# Shaping a minibinder against a rodent aldo-keto reductase

The target sequence comes from rodent aldo-keto reductase family 1 member C13-like: VPKSKSLEAANLAIDAGFHHIDTAFAYQVEEEIGQAIQSKIKAGVIKREDMFITTKLWCTCFRPELVRPALERSLKNLQLDYVDLYIMHYPVPMKAGDDDFPSDNEGKLLLDSVDFCDTWEALEKCKDAGLVRSIGVSNFNHKQLERILNKPGLKY

The starting minibinder has 69 residues: LYRRFTIPADDISDEELLRRLRRPAREGWRNSVRFEDDYEVYANVAPDGRRLIVEFSNDGRSITIEEPQ

The two are predicted to dock like this:
Amino acid sequence: VPKSKSLEAANLAIDAGFHHIDTAFAYQVEEEIGQAIQSKIKAGVIKREDMFITTKLWCTCFRPELVRPALERSLKNLQLDYVDLYIMHYPVPMKAGDDDFPSDNEGKLLLDSVDFCDTWEALEKCKDAGLVRSIGVSNFNHKQLERILNKPGLKY
Amino acid sequence: LYRRFTIPADDISDEELLRRLRRPAREGWRNSVRFEDDYEVYANVAPDGRRLIVEFSNDGRSITIEEPQ
């Protein structure tokens, strides 16, 4: 059975007493998850503060000026005022635009020269603004992690 | 101490899935559901490391369950 019905899956998890939902913008299911969360809050099954919601910043939005709009779009999709964890999906900045997998005519991904340490600074500002409780990274190797950890002025 | 097995998705009802998933949550295990494109993984992990993992295959035709004996 195709699992294009992420709403039903989220409802099952909430009814089973799951408190942590892990998703990402790139999976294209944030709206369905948001509908489940909102419906179960309305029904009194859960409160927002009982849930831990994770989503992820997609690689085409690593330019610092695009980070907050991307988070706000995910919040709108999820119907939330904040997420508990927002993380960089991959350490691979890609060309900005509406195509989630921007490619040349040979199928090669179009990368961006953005320094993900600057992306991290933009994430810190989102946390300061109250849009996210914690920020992080995913699929980073230790050298990439060291670049963030050793960044001058690191706040988080 | 663990068994891991795969069954056709039609061999287990939603009611039975709910029953299996709900018990560890009531016992205070940490739980999470991770959504991928159009499938999901349900995970329950006890403080002592015991776990109940339920994963739907990408085509939705099978379910893999990992549980303690």

The site combines a target helix bearing Ala9, Leu12 and Ala13, a loop bearing Phe18, and a strand from His20 to Asp22, with Val1 at one edge. The binder pairs its second strand with the target's strand, while its helix and third strand cover the neighboring surface.

All structures and binding outcomes here are computed, not measured. Each design is compared with the parent sequence, the best so far, and its substitutions carry forward only if it does better.

## The third strand

How does E40Y bind, given that the original Glu40 rests against target Ala9? It is predicted to bind far more tightly, and becomes the parent sequence. Tyr40 reaches both Ala9 and Val1 of the target, and binder Asn58 gains a hydrogen bond to Val1's backbone. Bridging these two nonpolar residues probably helps.

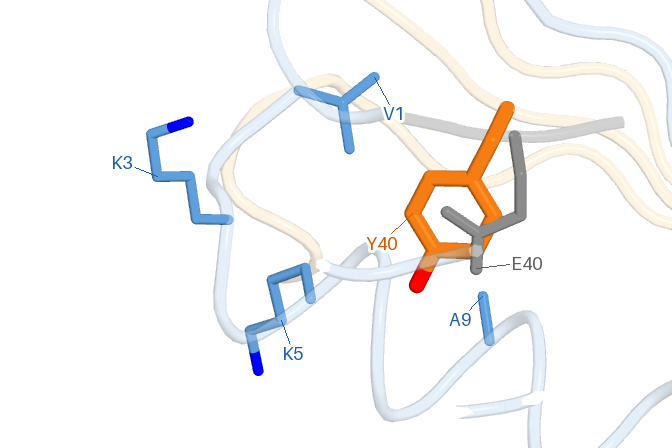
E40Y beside target Val1, Lys3, Lys5 and Ala9, with the old side chain gray, the new one orange and target residues blue. In every panel, a dashed line is a polar contact in that particular model; the text goes by what most predictions agree on, which may be fewer bonds.

Which way does binding move with D38G and Y42F? Asp38 grazes target Val1, while Tyr42 covers target Ala9, Leu12, Ala13 and Phe18 and hydrogen-bonds to Ala9's backbone. Predicted binding falls sharply. Phe42 keeps the packing without that bond, and binder Asp37 and Asn58 lose their bonds to Val1. Either substitution could contribute.

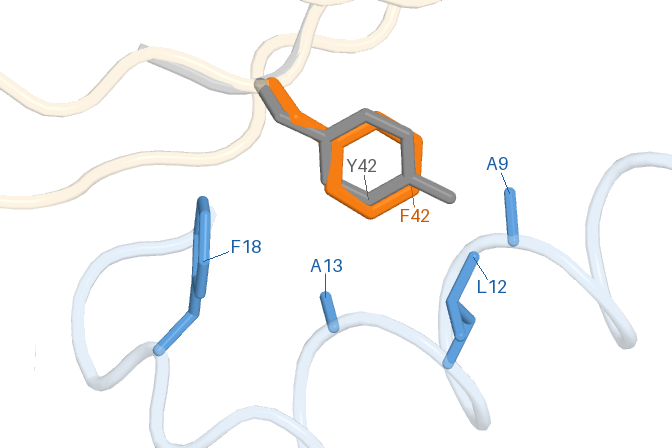
Y42F among target Ala9, Leu12, Ala13 and Phe18.

## The paired strand and its surroundings

Do R22L, S32L, R34N and F35H gain or lose affinity? Arg22 bonds to target Asp15's backbone, Ser32 and Arg34 touch the target strand, and Phe35 nestles among target residues including Ala9, Ile21 and Ile33. A large loss is expected. No reliable binding pose emerges, so the cause is uncertain, though polar histidine may suit Phe35's greasy pocket poorly.

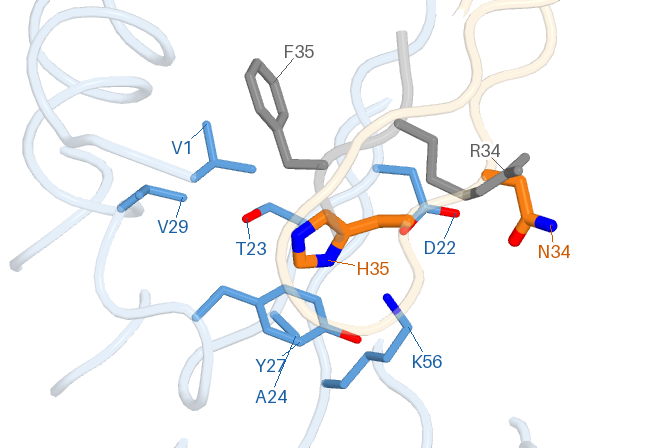
F35H and R34N overlaid on the parent's pose, near target Asp22, Thr23, Tyr27 and Val29.

How do L18W, V33L, R34P and A43Y look? Leu18 meets target Asp15 and Ala16, Val33 meets target Ala13 and Ile21, Arg34 meets target Asp22, and Ala43 skims target Phe18. Poor: modelled binding deteriorates greatly, and the binder cannot be placed with confidence. Proline may distort the pairing strand, but its effect is not isolated.

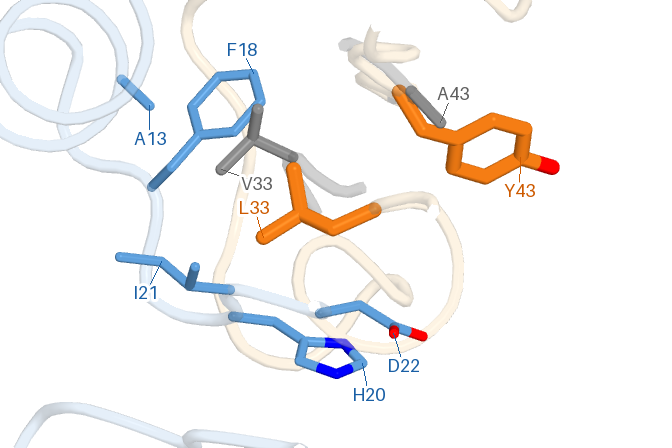
V33L and A43Y overlaid on the parent's pose, near target Ala13, Phe18 and Ile21.

How does N58R bind, when it replaces the loop asparagine bonded to target Val1's backbone? About as the parent sequence does, by prediction. Arg58 only brushes target Pro2, suggesting that the bond is dispensable.

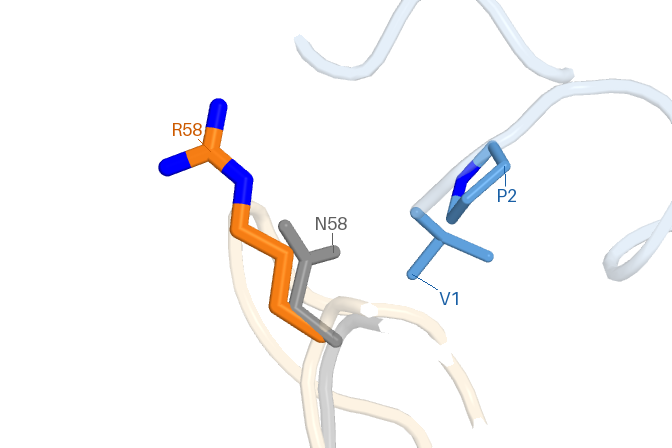
N58R beside target Val1 and Pro2.

Where do N31W, E36V, D37M and N44V take binding? Asn31 and Asn44 touch target Phe18, and Asn31, Glu36 and Asp37 hydrogen-bond to target His19, Tyr27 and Val1, respectively. Steeply downward, in the prediction. Replacing so many polar side chains may disrupt those bonds, but there is no dependable pose to check.

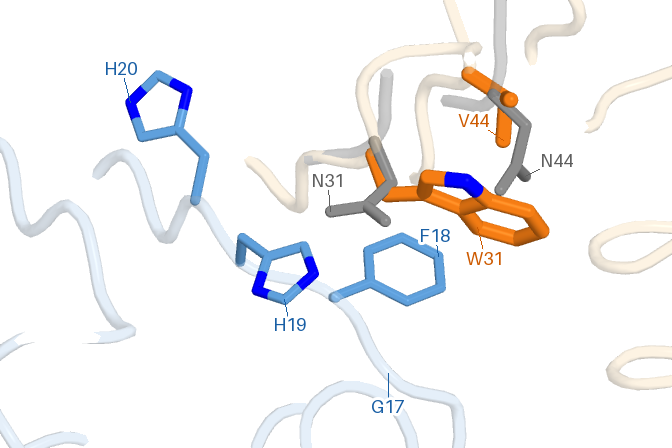
N31W and N44V near target Gly17, Phe18, His19 and His20.

Should V33H, E36L, D37L and Y39L raise or lower affinity? Val33 sits against target Ala13 and Ile21, Glu36 and Asp37 engage target Tyr27, and Asp37 bonds to target Val1, which Tyr39 grazes. Affinity is expected to drop greatly. The pose is unresolved, though burying histidine at nonpolar position 33 is one plausible cost.

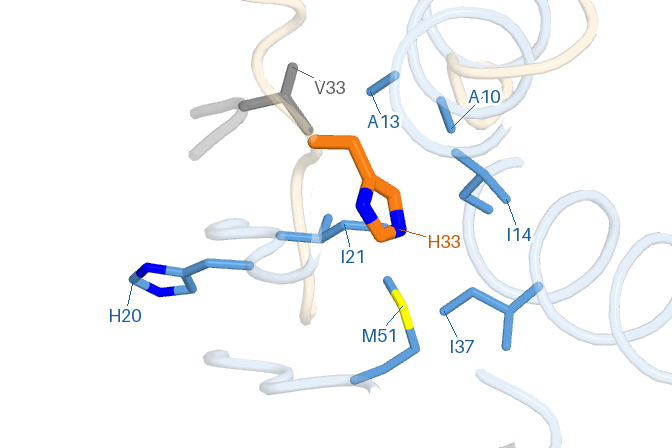
V33H overlaid on the parent's pose, near target Ala10, Ala13, Ile14 and Ile21.

## Side chains across the sheet and helix

How does Y42F look alone, removing the hydroxyl that bonds to target Ala9's backbone? Unfavorable, with predicted binding weaker. The ring keeps all its neighbors, so the hydrogen bond appears useful in this parent sequence.

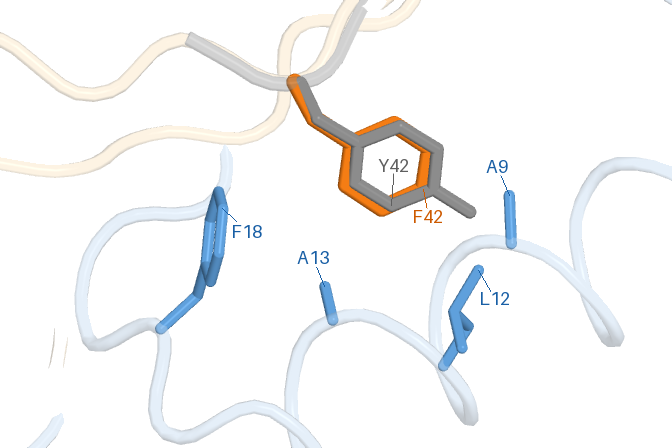
Y42F against target Ala9, Leu12, Ala13 and Phe18.

How does R34N compare, replacing the arginine that lies against target Asp22? It is computed to bind much like the parent sequence. Asn34 still touches Asp22, so a positive charge seems unnecessary here.

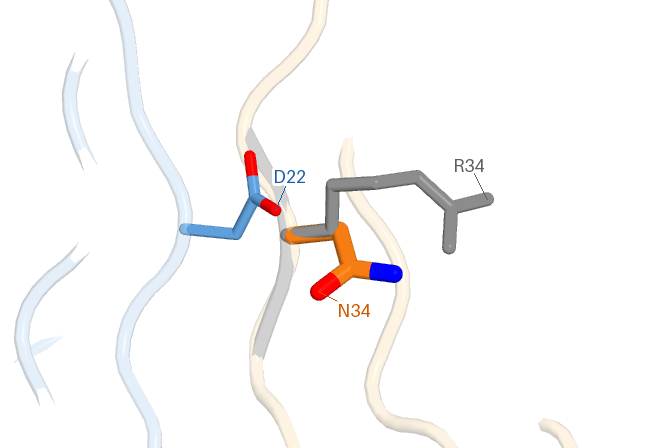
R34N beside target Asp22.

Which way does binding go with the helix substitutions D14L and A25Q? Asp14 scarcely reaches target Leu12, and Ala25 rests on target Gly17. Modelled binding goes down. Leu14 adds no firm contact, and Gln25 only skims target Ala16, Gly17 and Phe18. A long polar side chain may fit this loop badly.

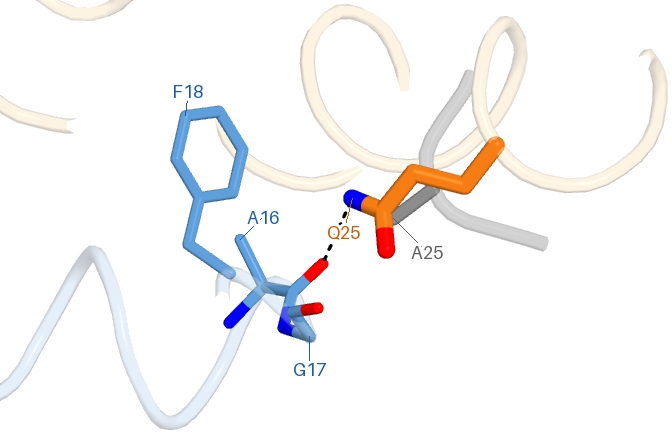
A25Q near target Ala16, Gly17 and Phe18.

Do R34Y and Y40A gain or lose affinity, with Arg34 on target Asp22 and Tyr40 spanning target Val1 and Ala9? A loss is predicted. Tyr34 adds contact with target His20, but Ala40 no longer reaches Ala9, and the binder's hydrogen bonds to Val1 disappear. Alanine may be too small to bridge the gap.

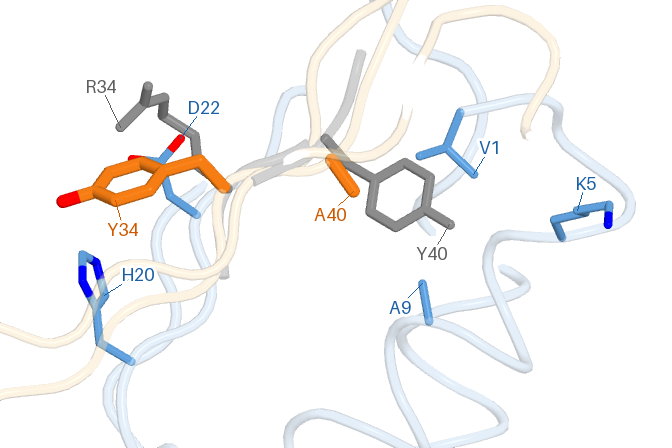
Y40A and R34Y with target Val1, Lys5, Ala9, His20 and Asp22.

## Between the target's helix and strand

What is the outlook for V33N and F35Y? Val33 and Phe35 both bond to the target strand through their backbones and press their side chains against target Ile21 and the target helix. Poor: computed binding is far weaker, with no trustworthy pose. Both substitutions add polar groups, which are probably costly to bury here.

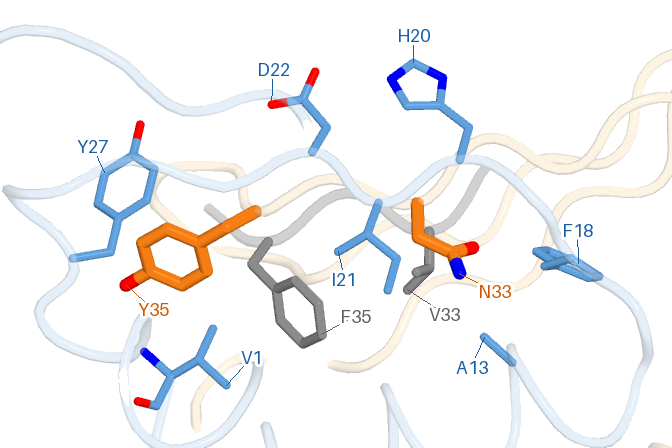
F35Y and V33N overlaid on the parent's pose, near target Ala13, Ile21, Asp22 and Tyr27.

How does a design with A25V, V33L, D38G and Y42F bind? Ala25 touches target Gly17, Val33 touches target Ala13 and Ile21, Asp38 grazes target Val1, and Tyr42 bonds to target Ala9. It is predicted to bind more tightly, and becomes the parent sequence.

Val25 now reaches target Phe18 as well as Gly17, and Leu33 meets Ala9 and Ala13 while preserving the strand pairing. Gly38 has no steady contact, and Phe42 keeps its packing. Since D38G with Y42F fared badly before, the larger nonpolar side chains at 25, 33 or both probably compensate.

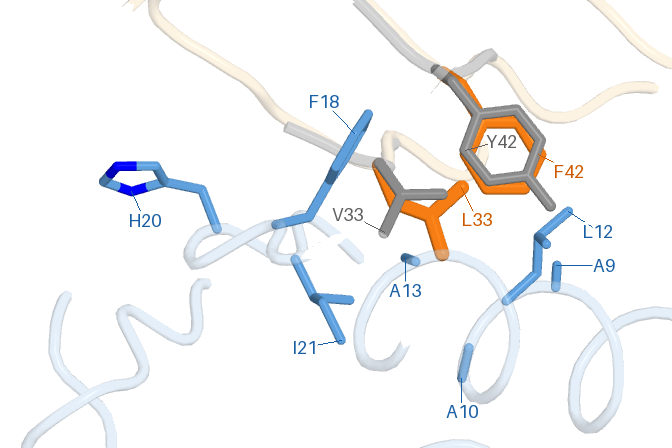
V33L and Y42F among target Ala9, Leu12, Ala13, Phe18 and Ile21.

## Around the target's Val1 and Ala9

Which direction does binding take with A43Y and N58R? Ala43 only brushes target Phe18, and Asn58 now only brushes target Val1 and Pro2. Upward, in the prediction, so both carry forward. The new side chains also make little contact. Binder Ser32 gains a hydrogen bond to target His20, but the direct contacts do not explain the gain.

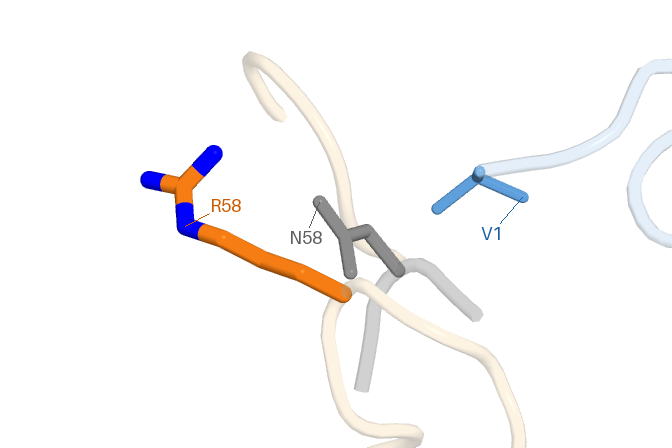
N58R beside target Val1.

Are R34K and Y40P likely to add or cost affinity? Arg34 lies on target Asp22, and Tyr40 on target Val1, Lys5 and Ala9. A gain is expected, and this becomes the parent sequence. Lys34 retains Asp22, Pro40 still spans Val1 and Ala9, and binder Tyr39 settles against Val1. Proline may offer a compact, rigid bridge, though neither substitution is tested alone.

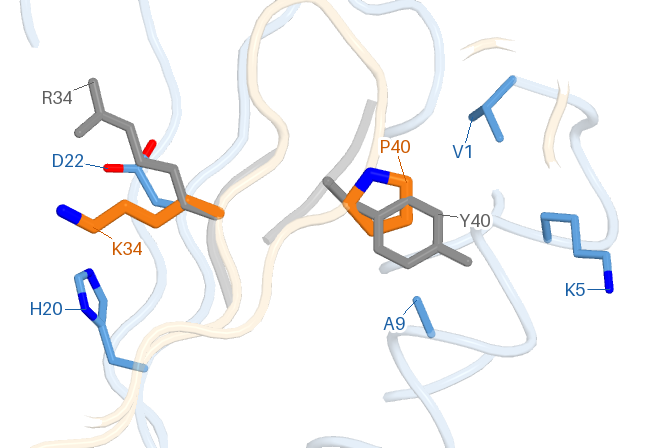
Y40P and R34K with target Val1, Lys5, Ala9, His20 and Asp22.

How do L21F, L33I, P40L and F56Y look? Leu21 touches target Phe18, Leu33 touches target Ala9, Ala10, Ala13 and Ile21, Pro40 spans target Val1 and Ala9, and Phe56 meets target Lys5 and Ala9. Unfavorable: modelled binding weakens. Phe21 adds target Ala16, but binder Ile33, Leu40 and Tyr56 lose target Ala10, Val1 and Ala9, respectively, and binder Arg22 loses its bond to target Asp15. Any of these losses could contribute.

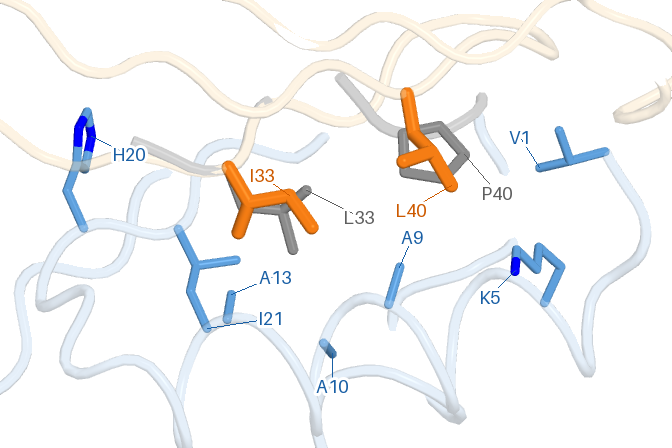
L33I and P40L near target Val1, Ala9, Ala10, Ala13 and Ile21.

## The whole interface

The best design overall carries A25V, V33L, R34K, D38G, E40P, Y42F, A43Y and N58R, and is predicted to bind far better than the start, with a confidently modelled interface.

Its sequence is: LYRRFTIPADDISDEELLRRLRRPVREGWRNSLKFEDGYPVFYNVAPDGRRLIVEFSRDGRSITIEEPQ

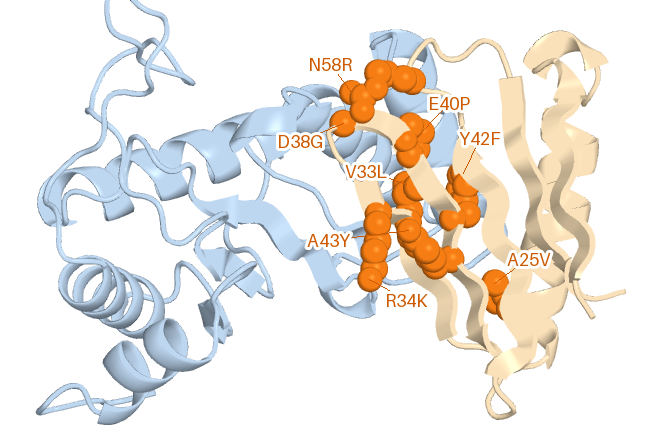
The whole complex, with the target pale blue, the binder pale orange and side chains that differ from the start as orange spheres.

The predictions favor a binder strand whose positions 33 and 35 pair with the backbone of target His20 and Asp22 and carry nonpolar side chains, here leucine and phenylalanine. Position 34, between them, accepts arginine, asparagine or lysine.

Around that core, they favor a residue at 40 that touches both target Val1 and Ala9, as tyrosine and proline do. The better designs keep an aromatic ring at 42 over target Leu12, Ala13 and Phe18, a small nonpolar residue at 25 against target Gly17, and Arg22 bonded to target Asp15's backbone. A hydroxyl at 42 helps where tested alone, although the best design lacks it.

The predictions discourage polar groups at 33 and 35, proline at 34, and wholesale nonpolar replacement around 36 and 37. Each of these warnings comes from designs with several substitutions, so the individual culprits remain inferred.